# Designing a minibinder for a bacterial putative pterin-4-alpha-carbinolamine dehydratase

The target, a putative pterin-4-alpha-carbinolamine dehydratase: MELSEKKCISCEGAGSALADEEVEAMLMQIPGWEVSGIRIERTFRLSNFVEAMKLANQIAEIAEQENHHPDLHISWGKVRVELSTHSVGGLSENDFIVAAKINKIWDREEHEQAI

The starting binder: MKDFDVTLHLGKDEESGEYYAELENNDDPDDYLYAYKSKDGFDYEIYANNPEFREIAELAIELFKRWAS

Predicted structure:
Amino acid sequence: MELSEKKCISCEGAGSALADEEVEAMLMQIPGWEVSGIRIERTFRLSNFVEAMKLANQIAEIAEQENHHPDLHISWGKVRVELSTHSVGGLSENDFIVAAKINKIWDREEHEQAI
Amino acid sequence: MKDFDVTLHLGKDEESGEYYAELENNDDPDDYLYAYKSKDGFDYEIYANNPEFREIAELAIELFKRWAS
């Protein structure tokens, strides 16, 4: 099953952060994301603030649906997204699931904007 | 019309566990939005020296409510 097709679950059942080996394997499934400390992050570049807000609203829908909330930093032509799981003190599969769903939206929106 | 050189941050306060939004105008420190969600609901504080900033702040509040709901 693709990461983008999975559903986020409560990490209280998992009990611990993903090991480095697991992080590296999952990171290969989400191109454009990189590890920064105990987080993964990606910066999305857009034409202006309105387009940045449009992407941010699509990400907000994912966060509400999955009950897993990325940190968002929004400015003119840019959205930086950071994901981590505080309850495990690092990264969980949920972080990668949300990242994959964001990538799927981004890839779809790029094709539409190319027209 | 003025360029919109603002920075909006949506996050979760580590100490309180509350979701928040912070909007700043990089060209005018007298423009500022702080919004948060507590168990009592949404609340916010807007300082808008520029009318365009108030419009952006209202959009930011709408996004925050969606993101934190």

All structures and binding effects here are model predictions, so experiments might show something different.

1. What happens when the binder's loop residue Ser69 changes to Gln? Predicted binding is reduced, and the starting design remains the current lead. Serine only grazes the target's Glu64, whereas the longer glutamine rests against it, and binder Glu14 gains a hydrogen bond to target His86. These added contacts do not explain the decline.

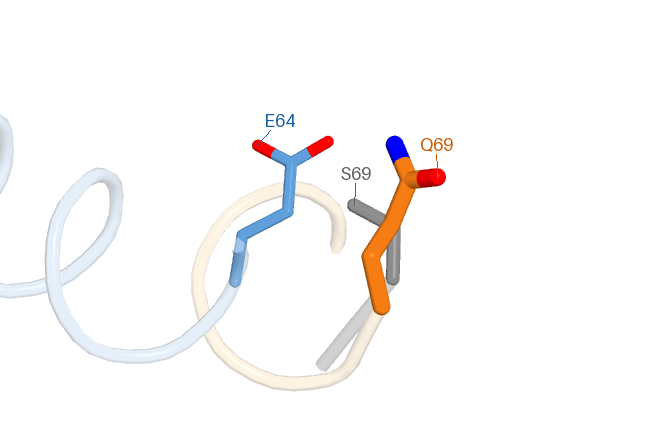
Ser69 to Gln beside target Glu64, with the old side chain in gray, the new one in orange and target residues in blue. These views use one predicted model apiece and draw its polar contacts as dashes; the text counts only contacts that most of the models share.

2. How does Trp67 to Tyr, in the binder's helix, compare? This candidate is expected to be a stronger binder and becomes the current lead. Both rings lie against the target's Ala60, His69 and Leu72, and both residues hydrogen-bond to the backbone of its Pro70 and, through their own backbone, to its His69. Tyrosine may fit the space more comfortably, but the contacts do not distinguish the two.

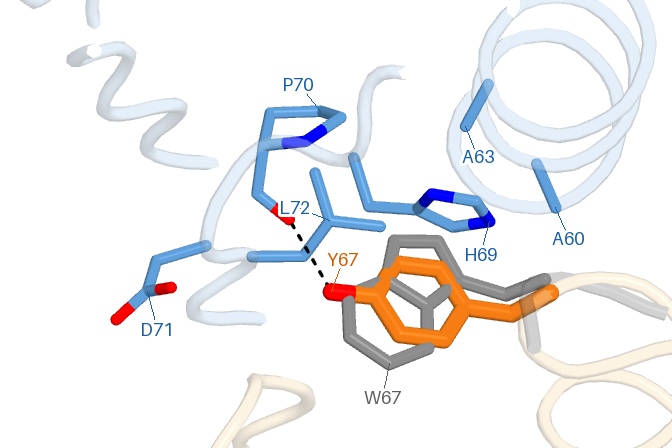
Trp67 to Tyr among target Ala60, His69, Pro70 and Leu72.

3. What comes of combining Leu10 to Val, in the binder's first strand, with Tyr67 to Val? Predicted binding is greatly reduced. Leu10 has a backbone hydrogen bond and side-chain packing with target Leu72, while valine merely brushes target Pro70. Val67 keeps only the contact with target Ala60, and binder His9 loses its bond to target Asp71. The shorter side chains probably leave this patch underfilled, though either could be responsible.

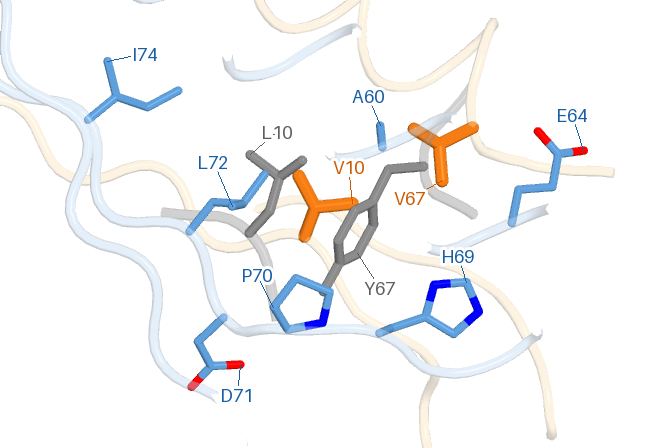
Leu10 to Val and Tyr67 to Val near target Ala60, His69, Pro70 and Leu72.

4. How does the binder fare with Thr7 to Glu and His9 to Asp in the first strand, plus Leu59 to Met in the helix? Predicted binding is improved, and all three carry forward. Position 7 stays marginal to target Ile74. His9 bonds to target Asp71 and leans on His73, whereas Asp9 hydrogen-bonds to His73. Met59 settles against target Met53, which leucine scarcely reaches. The new polar pairing or the closer nonpolar fit may outweigh the loss of binder Leu10's packing on target Leu72 and binder Tyr19's bond to target His69.

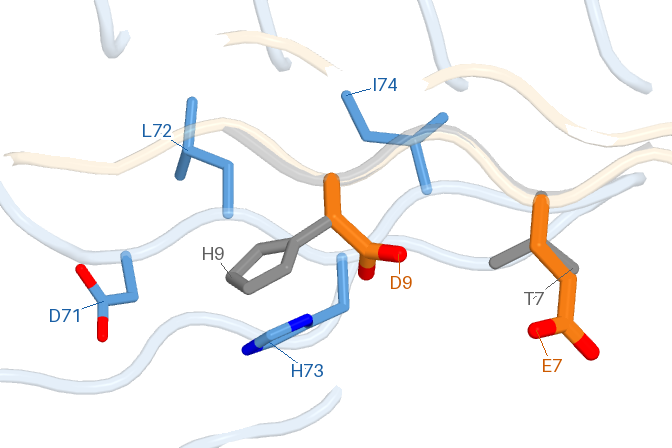
His9 to Asp and Thr7 to Glu opposite target Asp71 through Ile74.

5. What follows from Phe4 to Met in a binder loop and Gly11 to Ser in the first strand? The candidate is superior by the predicted score and takes over as the current lead. Before and after, these positions hardly touch the target's Trp76 and Asp71, respectively. Elsewhere, binder Leu10 regains its packing on target Leu72, binder Lys12 meets target His69, and binder Glu14 bonds to the backbone of target His86. The benefit may be indirect, perhaps because serine favors a strand more than glycine does.

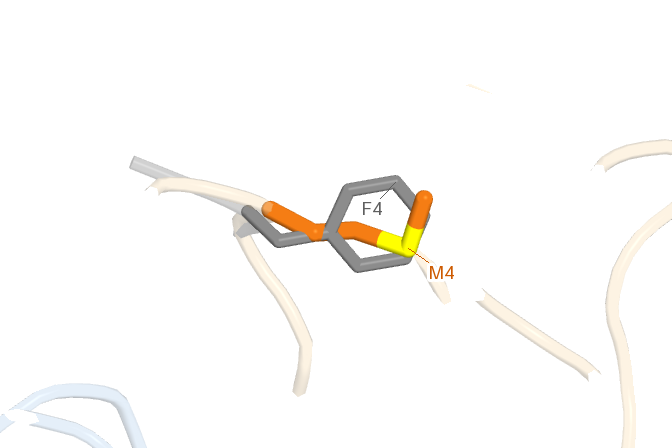
Phe4 to Met, with no target residue near enough to be drawn.

6. Where do Lys12 to Arg in the first strand, Glu14 to His in the following loop and Ala68 to Gly in the helix leave the binder? It is expected to be a weaker binder. Arg12 gives up lysine's contact with target His69, and His14 still touches target His86 but without the bond to its backbone. Position 68 remains peripheral. Binder Ser11 and Tyr19 gain hydrogen bonds, apparently too little to offset these losses and the lost packing of binder Leu10 and Ser69.

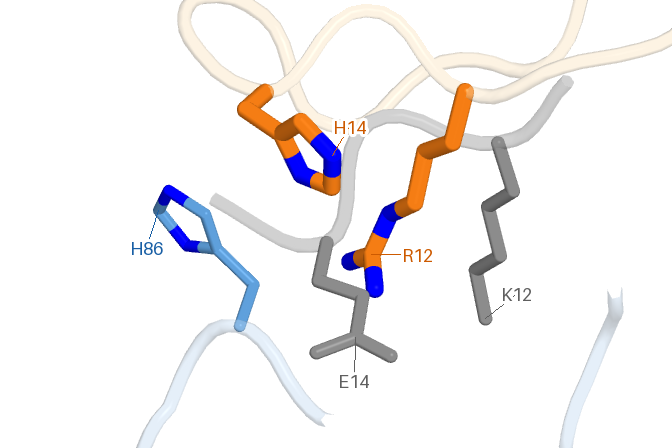
Glu14 to His and Lys12 to Arg with target His86, the old binder laid onto the new pose.

7. What is the effect of Val6 to Glu with Leu8 to Lys, both in the first strand? Predicted binding is sharply reduced, and the model cannot place the binder reliably. In the current lead, Val6 sits against target Phe49, while Leu8 contacts target Met53 and Ile74 and pairs with the latter's backbone. Burying charges on this oily surface is probably costly, although the two substitutions cannot be judged separately.

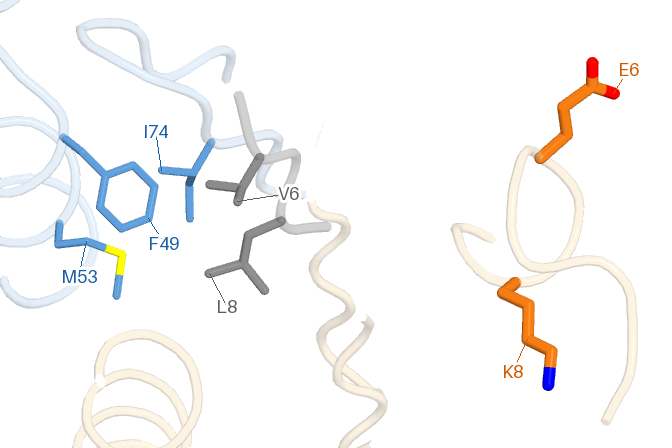
Val6 to Glu and Leu8 to Lys by target Phe49, Met53 and Ile74, the variant laid onto the earlier design's pose.

8. What about Lys2 to Glu, in the binder's opening loop? Predicted binding is essentially unchanged, and the current lead keeps Lys2. Either residue hydrogen-bonds to target Trp76 through its own backbone, which likely explains why reversing the side chain's charge matters so little.

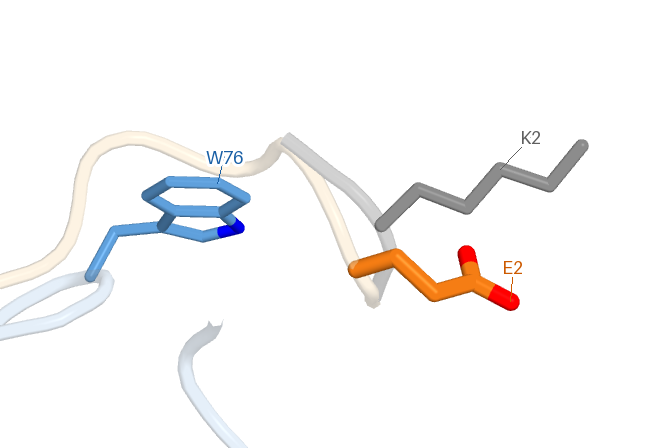
Lys2 to Glu next to target Trp76.

9. How does the first strand respond to Leu10 to Glu? This candidate is expected to be a much weaker binder. The backbone bond to target Leu72 survives, but the side-chain packing goes. Binder Glu14 also leaves target His86, and binder Tyr19 leaves target His69, while binder Met1 and Ser11 pick up contacts. This lone substitution suggests that strand pairing is not enough, and that a carboxylate suits the nonpolar neighborhood poorly.

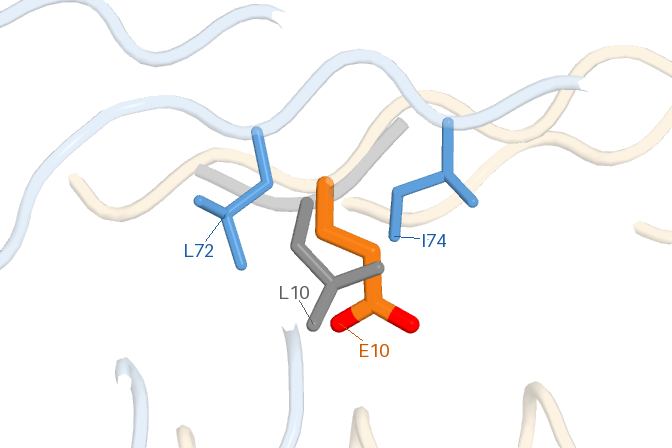
Leu10 to Glu facing target Leu72 and Ile74.

10. What results from Ile56 to Met, Leu63 to Tyr and Arg66 to Phe along the helix? The candidate is far inferior by the predicted score, with no trustworthy binding pose. In the current lead, Ile56 touches target Phe49, and Leu63 nestles against target Met53, Ala56 and Asn57. Arg66 lies along the target's helix, hydrogen-bonding to Asn57 and forming a salt bridge with Glu61. Phenylalanine can make neither polar link, and tyrosine may crowd the leucine's site, but the cause is uncertain.

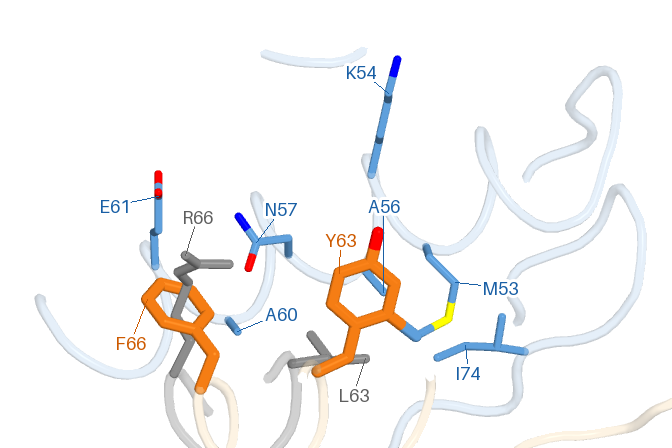
Arg66 to Phe and Leu63 to Tyr near target Met53, Ala56, Asn57, Ala60 and Glu61.

11. How do Glu15 to Ser, in a binder loop, and Arg66 to Trp work out together? Predicted binding is heavily reduced. Trp66 still covers target Ala60 and Glu61, but lacks the salt bridge and the bond to target Asn57. Ser15 only skims target His86, which glutamate packs against, and binder Glu14 loses its bond to that residue's backbone. Ring packing seems a poor replacement for arginine's polar links, though the loop change may share the blame.

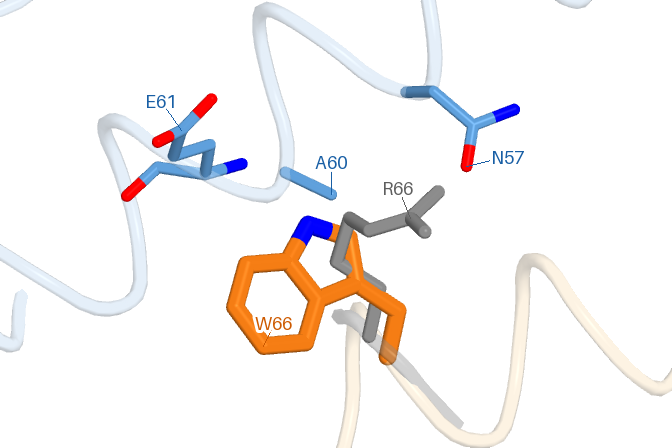
Arg66 to Trp alongside target Asn57, Ala60 and Glu61.

12. What does Ala60 to Tyr do in the binder's helix? Predicted binding is reduced by a wide margin. Alanine is barely in reach of target Met53, while tyrosine presses on target Phe49, Met53 and Ile74. However, binder Leu8 loses its contact with Met53, and binder Ser69 its packing on target Glu64. The ring probably intrudes on space that is already well filled, so touching more of the target need not help.

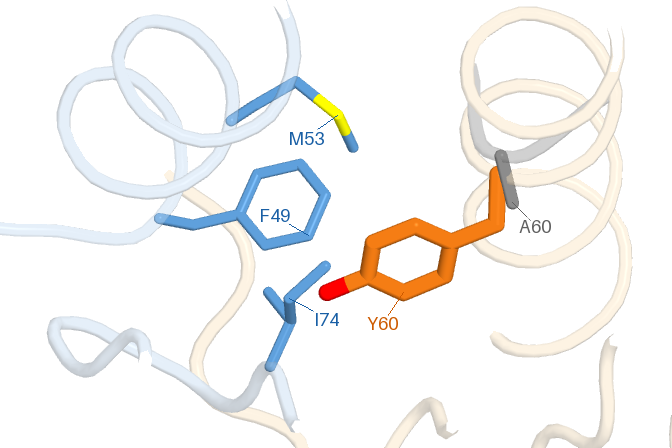
The binder's Ala60 to Tyr amid target Phe49, Met53 and Ile74.

13. And Ala68 to Ser, at the end of the helix? Predicted binding is about the same, so the current lead retains alanine. Its faint contact with target Glu64 disappears, as does binder Ser69's packing there, while binder Met1 meets target Asn48. This edge position appears to contribute little.

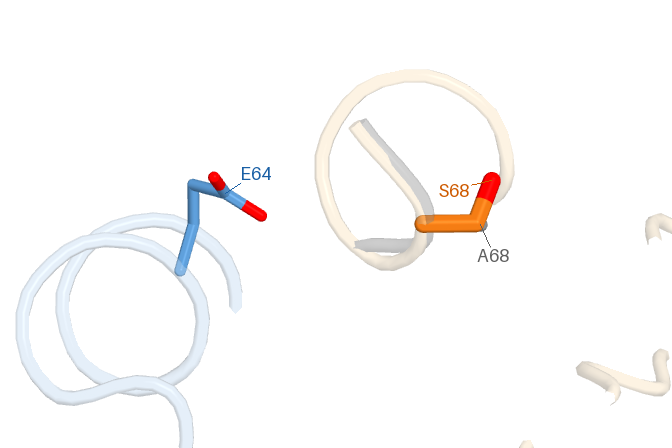
Ala68 to Ser near target Glu64.

14. How does a candidate with Val6 to Ile, Ile56 to Tyr and Tyr67 to Gln compare? It is inferior by the predicted score. Ile6 and Tyr56 both keep target Phe49 and extend to target Trp76. Gln67 preserves the contact with target Ala60 and the bond to Pro70's backbone, but loses target His69 and Leu72. Binder Lys12 also leaves His69, and binder Glu14 leaves target His86. Losing the ring at 67 may cost more than the new contacts return.

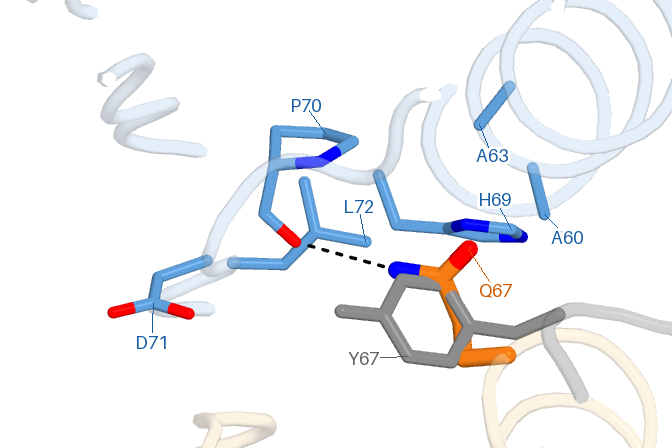
Tyr67 to Gln among target Ala60, His69, Pro70 and Leu72.

15. What happens with Val6 to Phe, Leu63 to Gln and Tyr67 to Phe? A far weaker binder is expected. Phe6 still meets target Phe49. Gln63 touches target Met53 and bonds to its backbone, but abandons target Ala56 and Asn57. Phe67 keeps the ring contacts yet, lacking a hydroxyl, cannot bond to target Pro70. Binder Leu8 and Arg66 lose packing too, suggesting a broadly looser fit that cannot be pinned on one substitution.

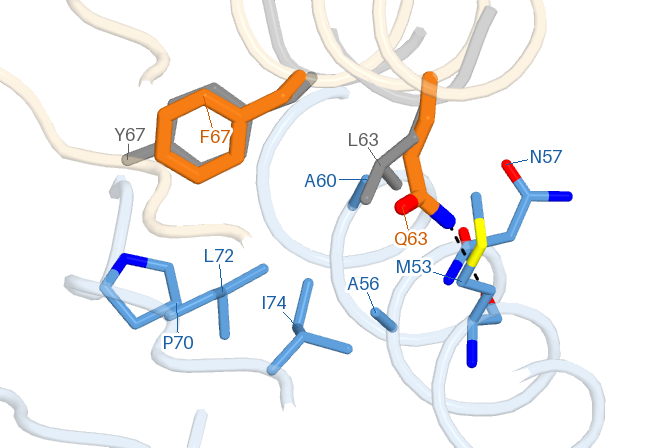
Tyr67 to Phe and Leu63 to Gln near target Met53, Ala56, Asn57, Ala60, Pro70 and Leu72.

16. What is the outcome of Met59 to Tyr with Leu63 to Phe in the helix? Predicted binding is strongly reduced. Tyr59 stays on target Met53 and adds a hydrogen bond to Asn57, while Phe63 keeps leucine's partners and also reaches target Ala60 and Leu72. Yet binder Ile56 loses target Phe49, and binder Arg66 stops packing on target Asn57 and Ala60. The bulky rings may shift the helix out of its snug position.

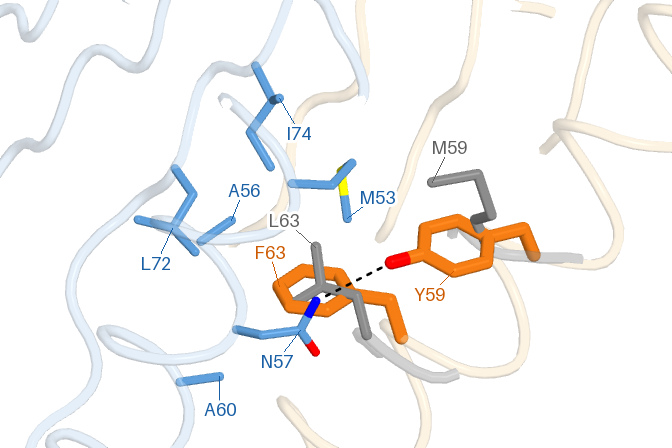
Leu63 to Phe and Met59 to Tyr against target Met53, Ala56, Asn57, Ala60 and Leu72.

17. How does the binder do with Val6 to Ile, Arg66 to His and Tyr67 to Phe? Predicted binding is reduced. Ile6 keeps valine's contact with target Phe49. His66 still bonds to target Asn57 but makes no salt bridge with Glu61, and Phe67 again lacks the bond to target Pro70. Binder Ser69 also lets go of target Glu64. The missing polar links plausibly account for the decline together.

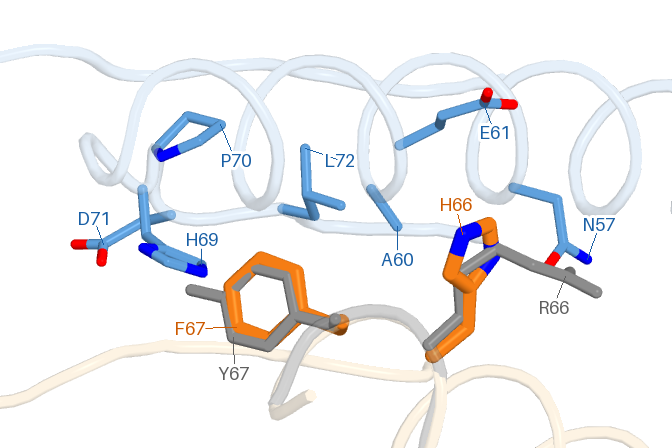
Tyr67 to Phe and Arg66 to His near target Asn57, Glu61, His69 and Pro70.

The best design overall is candidate 5, carrying Phe4 to Met, Thr7 to Glu, His9 to Asp, Gly11 to Ser, Leu59 to Met and Trp67 to Tyr. It is expected to be a much stronger binder than the starting design, and its interface is modelled with confidence.

Its sequence is: MKDMDVELDLSKDEESGEYYAELENNDDPDDYLYAYKSKDGFDYEIYANNPEFREIAEMAIELFKRYAS

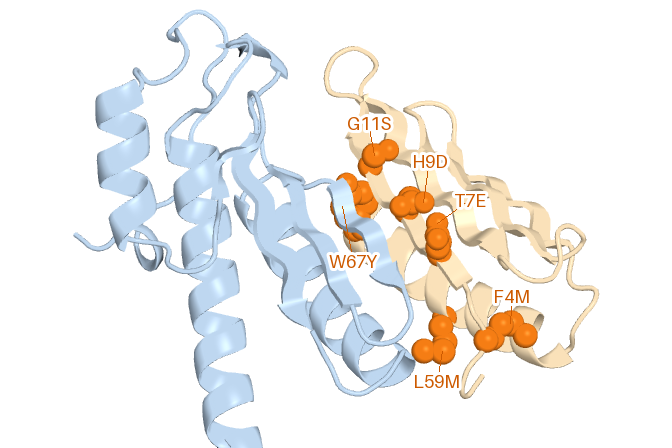
The whole final complex, with the target pale blue, the binder pale orange and side chains that differ from the start as orange spheres.

The predictions favor a binder strand that pairs with the target's Leu72 and Ile74, beside a helix with a moderately sized nonpolar face. Binder Val6, Leu8, Leu10, Ile56, Met59 and Leu63 together cover the patch around target Phe49, Met53, Ala56, Leu72 and Ile74, with a small alanine at binder position 60 leaving them room.

Around that core, they favor tyrosine at binder position 67, offering both a ring and a hydrogen bond donor, and arginine at 66 for target Asn57 and Glu61. Binder Asp9 meets target His73, binder Lys12 meets target His69, and binder Glu14 and Glu15 meet target His86, though none of these is tested alone. Binder positions 2 and 68 tolerate the lone substitutions tried.

The clearest things to avoid are a charge at binder position 10 and a large ring at 60, while serine is preferred to glutamine at 69. Combined substitutions also argue against charges at 6 and 8, rings at 59 and 63, and giving up Arg66 or Tyr67. Added contacts often fail to improve predicted binding, especially when established ones are displaced.